Minibinder design against a DUF6984 domain-containing protein

The target is a DUF6984 domain-containing protein from Gammaproteobacteria.

Target sequence: MHLLFILEFKHMKDLRSPSQTENAILNILASHEFPGNIEIKNQLNNCKVRTIDKDGSIEIKINADKKRANVKERIPVEAKLETDTYPIYFLLHVIDGYAVELEVYKADSSGYDHINKIENLSKLHVFA

Starting binder sequence: MKIVIDDDGNEYVRVRIRFIDEDNEHGVLTADVPLSQIIDMINENKPLEAGGYKFDDLYVHPISEEYLIIRAFPPAKKIKQ

Backbone model:
């Protein structure tokens, strides 16, 4: 039996504005009720991002003038998108009261298409 | 989560670990890790060593299918040996 070993690095890209789809997902997550969500939603206005892995996870940079949110959970909100195969999960990471990452993964890890290929965001199931 | 068994009967967990290394580079490690190490990590909060790295601040995703999906918080330290 041959054991699996694959190590991949993503070269850092320049910060950019979020895509239309990325903005929509972030807004859906931050509009869900959880402690501190209003401050997180304000932080996400005009934030900068960069893609950090092949699944479409993004690092988030919040403008320095934004208020810290009173968020106690590292991942206060997440969403699930059903597909024909395995679901795709979206996790909002918050550190020290600031949004820092939207983590994206497909449950089987079998090659996720870029986040911009998602055709129907109304099917997102959001939970906290 | 898949359990893989080698020719000697040793059991492994197939993991996918997202991490940031000491050079602030984003990495993804997919590897078979000894089941005993996964149990020790969960039960005793011990670091996970795989792929030449040591991961000691871990979040294990609650829902996974093929892989145990793990987010390691920075920095993942290279094992010199």
């Amino acid at each position: 039996m041959h054991l699996l070993f694959i190590l991949e690095f993503k070269h850092m890209k320049d910060l950019r504005s979020p895509s239309q789809t990325e903005n929509a997902i972030l807004n859906i997550l931050a509009s869900h009720e959880f402690p501190g969500n209003i401050e997180i939603k304000n932080q996400l206005n005009n934030c900068k991002v960069r893609t950090i892995d092949k699944d479409g996870s993004i690092e988030i940079k919040i403008n320095a003038d934004k208020k810290r949110a009173n968020v106690k959970e590292r991942i206060p909100v997440e969403a699930k998108l059903e597909t024909d195969t395995y679901p795709i999960y979206f996790l909002l990471h918050v550190i020290d009261g600031y949004a820092v990452e939207l983590e994206v993964y497909k449950a089987d890890s079998s090659g996720y298409d870029h986040i911009n290929k998602i055709e129907n965001l109304s099917k997102l199931h959001v939970f906290a | 989560m898949k359990i893989v068994i080698d020719d000697d009967g040793n059991e492994y967990v197939r993991v996918r670990i997202r991490f940031i290394d000491e050079d602030n580079e984003h990495g993804v490690l997919t590897a078979d890790v000894p089941l005993s190490q996964i149990i020790d990590m969960i039960n005793e909060n011990k670091p996970l060593e795989a792929g030449g790295y040591k991961f000691d601040d871990l979040y294990v995703h609650p829902i996974s299918e093929e892989y145990l999906i793990i987010r390691a918080f920075p920095p993942a330290k290279k094992i010199k040996q």

All structures and binding outcomes here are computed predictions, not measurements.

Trial 1. V4R and R16D alter binder Val4, which touches the target's Met1, and binder Arg16, which forms a salt bridge with its Asp55. Evaluated for predicted binding, the pair is strongly unfavorable. No reliable bound arrangement emerges. Reversing the charge beside Asp55 probably turns attraction into repulsion, though V4R may contribute.

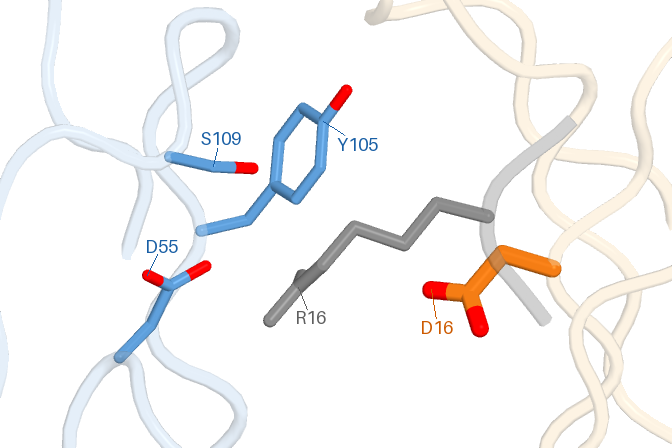
R16D near target Asp55, Tyr105 and Ser109, with the old side chain gray, the new one orange and target residues blue. Here and below, any dashes link polar atoms that lie close in one sampled model; the text goes by what most predictions agree on, which may be fewer bonds.

Trial 2. D32P and Y59N replace Asp32, which lies against the target's Leu3 and Leu4 and hydrogen-bonds to the Leu4 backbone, and Tyr59, which contacts its Ile75. In this variant, the predicted interaction is greatly weakened. The binder finds no definite placement. Proline lacks a backbone NH and likely disrupts strand pairing, while asparagine offers less surface than tyrosine.

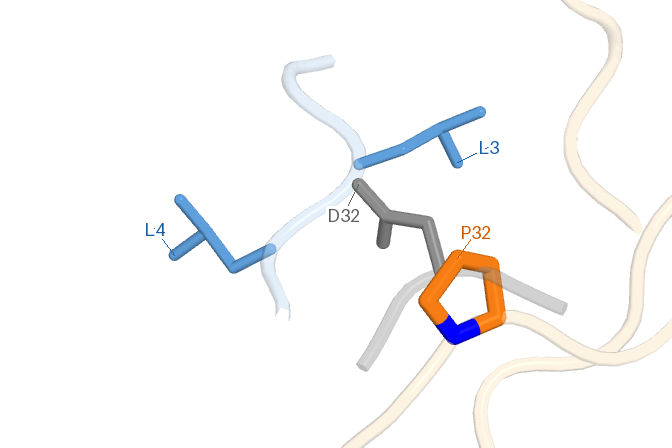
D32P beside target Leu3 and Leu4.

Trial 3. V28T and F73L change Val28, whose backbone pairs with the target's Glu8, and Phe73, a loop residue against its Arg74 and His93. Given these replacements, the variant is expected to surpass the running best in binding, and both carry forward. Thr28 keeps the backbone bond, while Leu73 touches only Arg74. Threonine may suit the acidic surroundings while retaining a strand-friendly branched shape, but the contacts do not explain the gain.

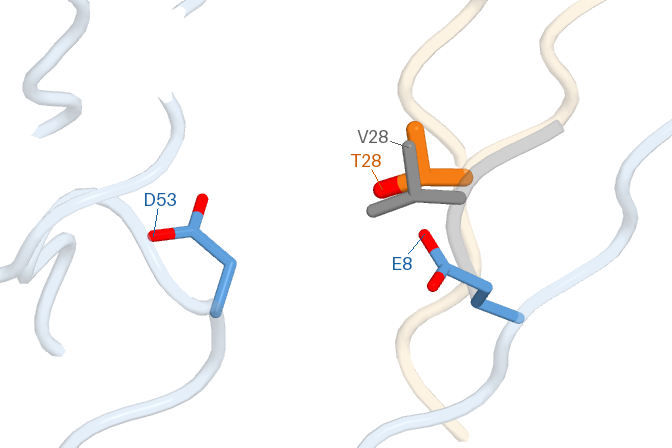
V28T with target Glu8 and Asp53.

Trial 4. R14V and D21V replace two residues on one binder strand: Arg14, against the target's Leu4, and Asp21, against its Phe9. One would expect this variant to bind far more weakly than the running best. Val21 still meets Phe9, but Val14 scarcely reaches Leu4. Lost reach at position 14 is a plausible cause, though the two effects cannot be separated.

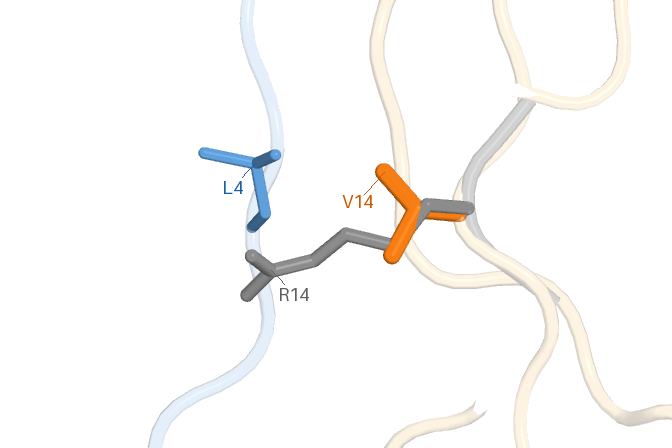
R14V near target Leu4, with the old binder laid onto the new pose.

Trial 5. H26Y and Y67V change His26, which pairs backbones with the target's Lys10 and touches Ile52, and Tyr67, a loop residue against its Ser109. The predicted verdict is beneficial, and both join the running best. Tyr26 keeps those contacts and adds the target's Met12 and a hydrogen bond to Glu59, while Val67 settles against its Tyr105 and Ala107. The binder shifts, and its Arg16 now bridges the target's Asp53, Asp55 and Glu103, the last two taken over from binder Arg18. Tyrosine's longer reach and valine's compact nonpolar shape may both help.

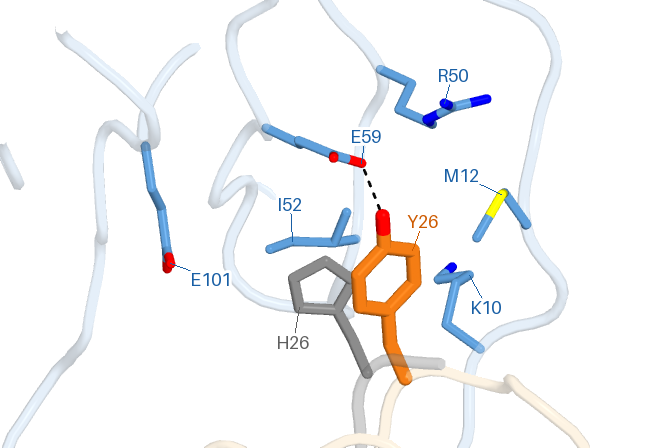
H26Y among target Lys10, Met12, Arg50, Ile52, Glu59 and Glu101.

Trial 6. G27Y and E66L replace Gly27, a strand residue grazing the target's Glu8 and Phe9, and Glu66, a loop residue on its Ala107. The computed effect on binding is strongly unfavorable. Tyr27 lies against the target's Leu7 and Phe9, and Leu66 moves to its Tyr86. Binder Phe19 and Asp21 both lose Phe9, suggesting that the new ring crowds out existing contacts.

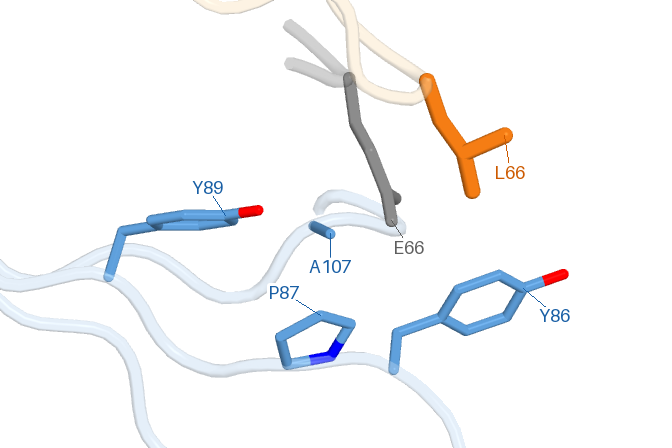
E66L with target Tyr86, Pro87, Tyr89 and Ala107.

Trial 7. H61Y and I69W enlarge His61, a loop residue on the target's Ile75, and Ile69, a strand residue against its Leu91 and Tyr105. In this variant, the modelled interaction is much weakened. Tyr61 hydrogen-bonds to the target's Glu103 and touches Tyr105, while Trp69 keeps only Tyr105. The binder shifts, and its Arg16 loses the bridges to the target's Asp53 and Glu103. Two larger rings may be too much for this part of the sheet.

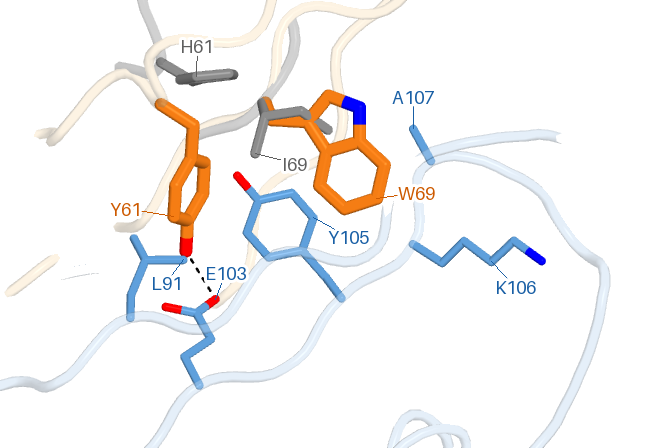
I69W and H61Y near target Leu91, Glu103 and Tyr105, with the old binder laid onto the new pose.

Trial 8. D32G and Y59D replace Asp32, paired with the target's Leu4 backbone, and Tyr59, now resting on its Arg74. The variant is expected to fall far short of the running best in binding. No dependable complex is predicted. Flexible glycine may loosen the paired strand, and aspartate removes a broad ring. As in trial 2, both positions change together, so neither can be singled out.

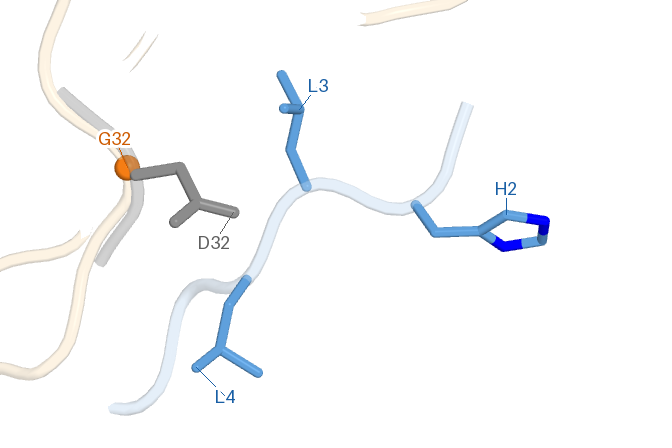
D32G near target His2, Leu3 and Leu4, with the variant laid onto the earlier design's pose.

Trial 9. D21E lengthens Asp21, which touches the target's Phe9, and T28V restores valine where Thr28 pairs with its Glu8. One would expect far weaker binding than with the running best. The binding mode becomes uncertain. The starting design holds a pose with Val28, so the longer glutamate or the combination may be responsible, but the contacts offer no clear explanation.

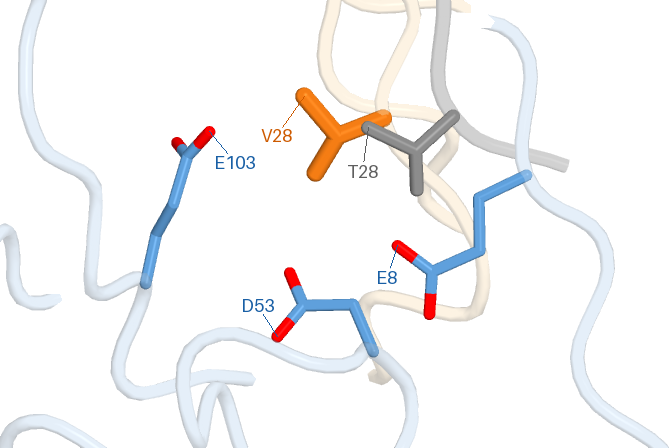
T28V near target Glu8, Asp53 and Glu103, with the variant laid onto the earlier design's pose.

Trial 10. L29W and R71T alter two strand residues. Leu29 sits on the target's Phe5 and Leu7. Arg71 bridges its Glu101 and Glu103 and hydrogen-bonds to His93, despite lying near its like-charged Arg74. The predicted verdict is severely detrimental. The binder shifts, Trp29 makes no lasting contact, and Thr71 only grazes Arg74 and His93. Tryptophan is probably too bulky, and threonine cannot replace the salt bridges.

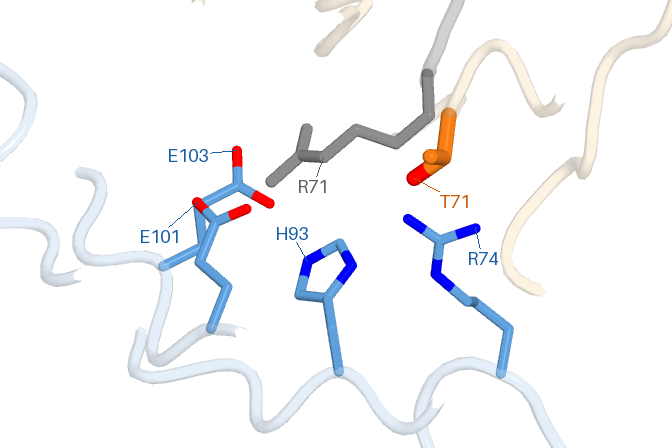
R71T with target Arg74, His93, Glu101 and Glu103.

Trial 11. F19L and E65S shrink Phe19, which covers the target's Leu7 and Phe9, and Glu65, a loop residue that bridges its Lys80 and hydrogen-bonds to Tyr89. For predicted binding, the call is strongly unfavorable. Leu19 keeps only Phe9, and Ser65 merely brushes the target's Tyr89 and Ala107. Reduced nonpolar coverage and the lost charge pair could each account for this.

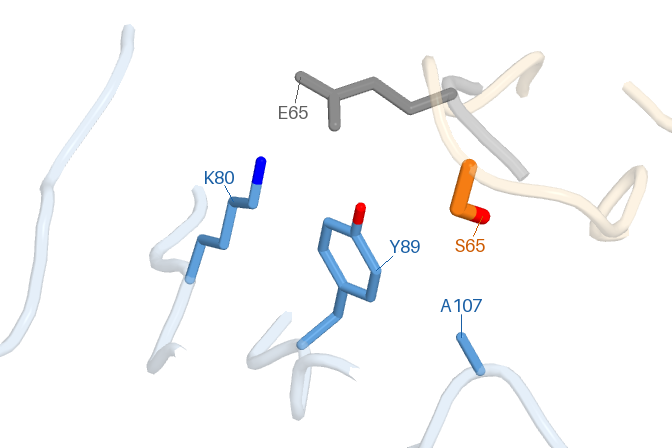
E65S with target Lys80, Tyr89 and Ala107.

Trial 12. D7E and Y59V replace Asp7, a loop residue hydrogen-bonded to the backbone of the target's Met1, and Tyr59, on its Arg74. The predicted interaction in this variant is greatly weakened. Glu7 loses the hydrogen bond, while Val59 still touches Arg74. The extra methylene may misplace the carboxylate, and valine is probably a poor substitute for a flat ring against arginine.

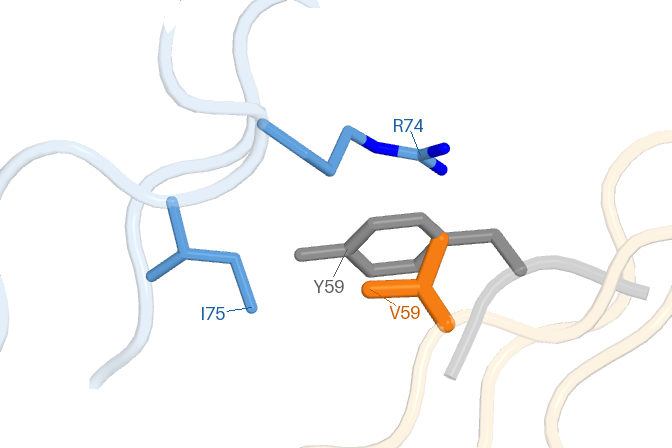
Y59V beside target Arg74 and Ile75.

Trial 13. D21T and A50V change Asp21, against the target's Phe9, and Ala50, a strand residue with no persistent target contact. Given these replacements, the variant is expected to bind better than the running best, and both are kept. Thr21 stays on Phe9, Val50 remains outside the interface, and binder His61 gains a hydrogen bond to the target's Glu78. A small neutral residue may suit Phe9 better than an acid, and both new residues favor strands. Valine at 21 accompanies a loss in trial 4, however, so removing the charge is no guarantee.

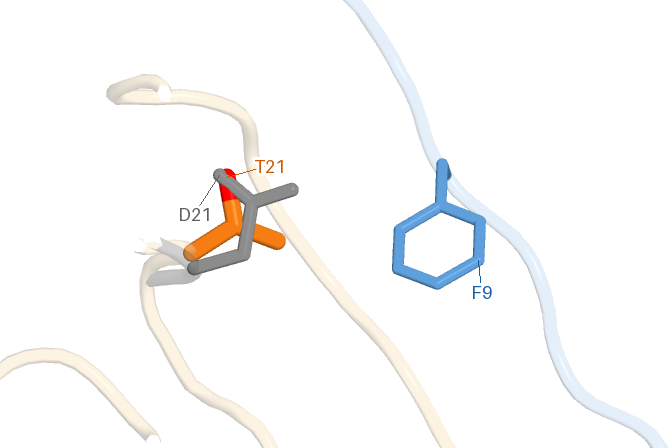
D21T against target Phe9.

Trial 14. E66D and R71T shorten Glu66, on the target's Ala107, and Arg71, which bridges its Glu101 and Glu103. One would expect this variant to bind much more weakly than the running best. Asp66 only skims the target's Tyr86 and Ala107, and Thr71 again forms no salt bridge. The repeat of trial 10's result with a different partner points toward Arg71, without isolating it.

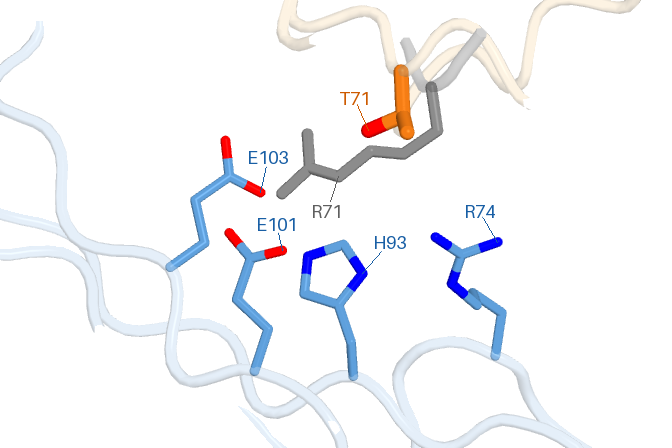
R71T near target Arg74, His93, Glu101 and Glu103.

Trial 15. R14K and E25S replace Arg14, which touches the target's Leu4 and hydrogen-bonds to its Ala107 backbone, and Glu25, which rests on and hydrogen-bonds to its His11. The predicted verdict is detrimental. Ser25 keeps the hydrogen bond but little other contact, and Lys14 loses both interactions. Binder Asp7, Leu29 and Thr30 also lose contacts near the target's N-terminus. Together with trial 4, this suggests that position 14 needs arginine's reach and guanidinium group, beyond a positive charge.

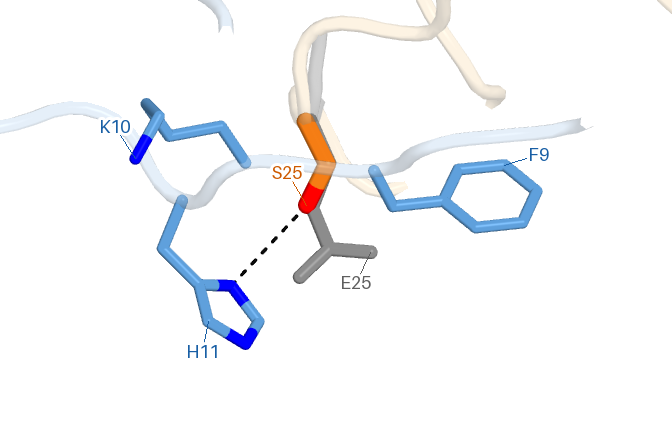
E25S with target Phe9, Lys10 and His11.

Trial 16. A31Y and Y59K change Ala31, a strand residue on the target's Phe5, and Tyr59, on its Arg74. The effect on modelled binding is strongly unfavorable. Tyr31 still touches Phe5, and Lys59 moves to the target's Ile75. The binder shifts, and its Arg16 loses all three salt bridges, though its Arg18 picks up two. Bulk at 31 may displace the strand, and lysine may be repelled by Arg74.

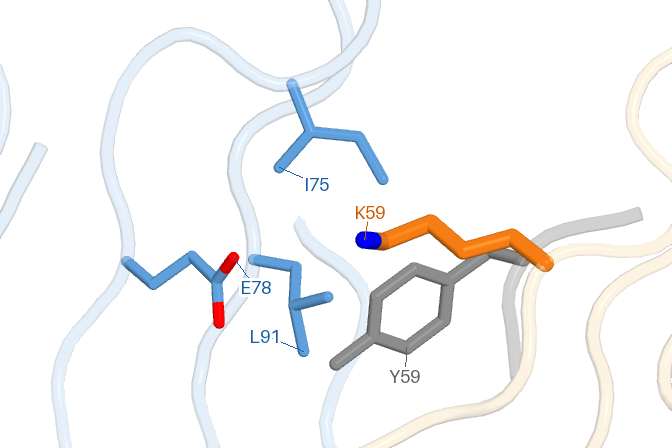
Y59K near target Ile75, Glu78 and Leu91, with the old binder laid onto the new pose.

Trial 17. Y53H and E65K replace Tyr53, a strand residue against the target's Phe9, and Glu65, partner to its Lys80 and Tyr89. In this variant, the computed interaction is severely weakened. No trustworthy placement is found. Lysine would face a like charge at Lys80, consistent with the loss seen when serine removes this acid, and histidine offers Phe9 a smaller, more polar ring.

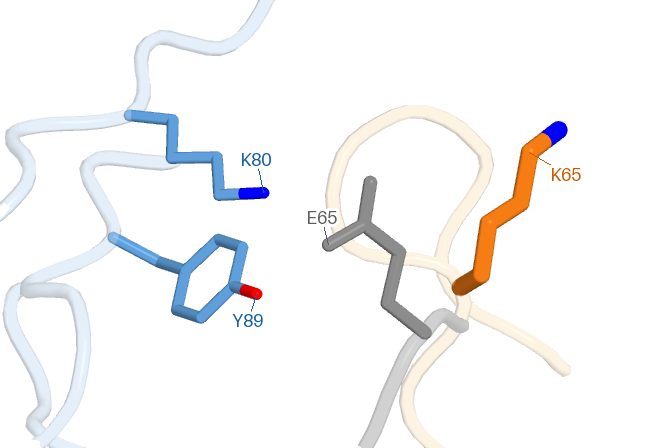
E65K near target Lys80 and Tyr89, with the variant laid onto the earlier design's pose.

Trial 18. D32P and R71Q replace Asp32, bonded to the target's Leu4 backbone, and Arg71, bridged to its Glu101 and Glu103. The variant is expected to fall far short of the running best in binding. The complex has no well-defined arrangement. Proline probably breaks the strand pairing, and neutral glutamine cannot form salt bridges.

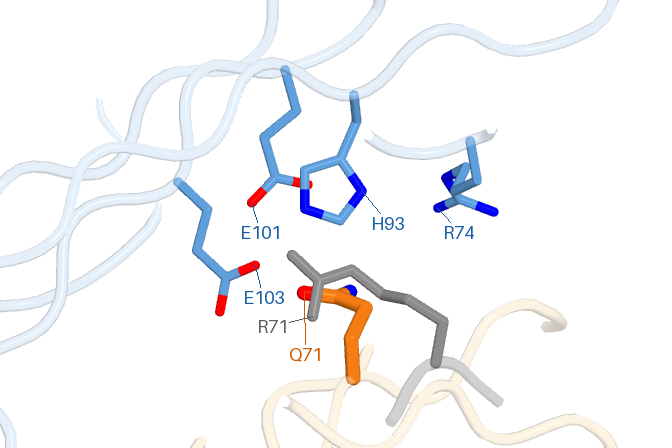
R71Q with target Arg74, His93, Glu101 and Glu103.

The best design overall comes from trial 13 and carries D21T, H26Y, V28T, A50V, Y67V and F73L. It is predicted to bind far better than the starting design, with a confidently modelled interface.

Final binder sequence: MKIVIDDDGNEYVRVRIRFITEDNEYGTLTADVPLSQIIDMINENKPLEVGGYKFDDLYVHPISEEVLIIRALPPAKKIKQ

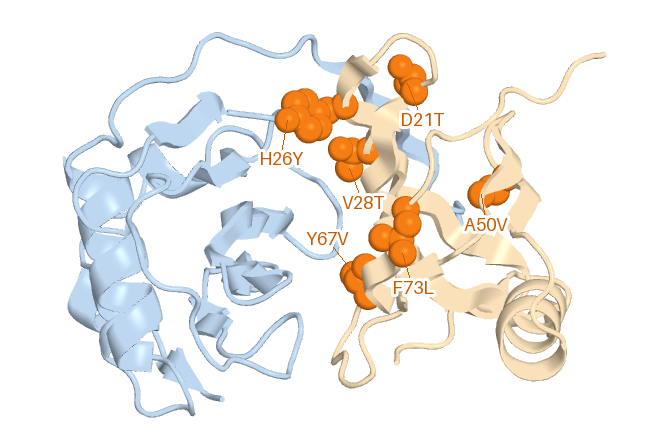
The final complex, with the target pale blue, the binder pale orange and side chains that differ from the start as orange spheres.

Because every trial changes two residues, preferences at single positions are inferences. The predictions favor a binder strand whose Tyr26, Thr28, Thr30 and Asp32 pair backbones with the target's Lys10, Glu8, Ile6 and Leu4. Binder Phe19, Thr21, Leu29, Ala31 and Tyr53 cover the target's Phe5, Leu7 and Phe9 alongside it, and Tyr26 extends to the target's Met12, Ile52 and Glu59.

They also favor matched charges: binder Arg16, Arg18 and Arg71 against the target's Asp53, Asp55, Glu101 and Glu103, and binder Glu65 against its Lys80. Arginine is preferred at binder position 14, tyrosine at 59, and compact nonpolar residues at 67 and 69, beside the target's Tyr105.

The predictions argue against proline or glycine at binder position 32, large rings at 27, 29, 31 and 69, and removing or reversing the charges at 16, 65 and 71.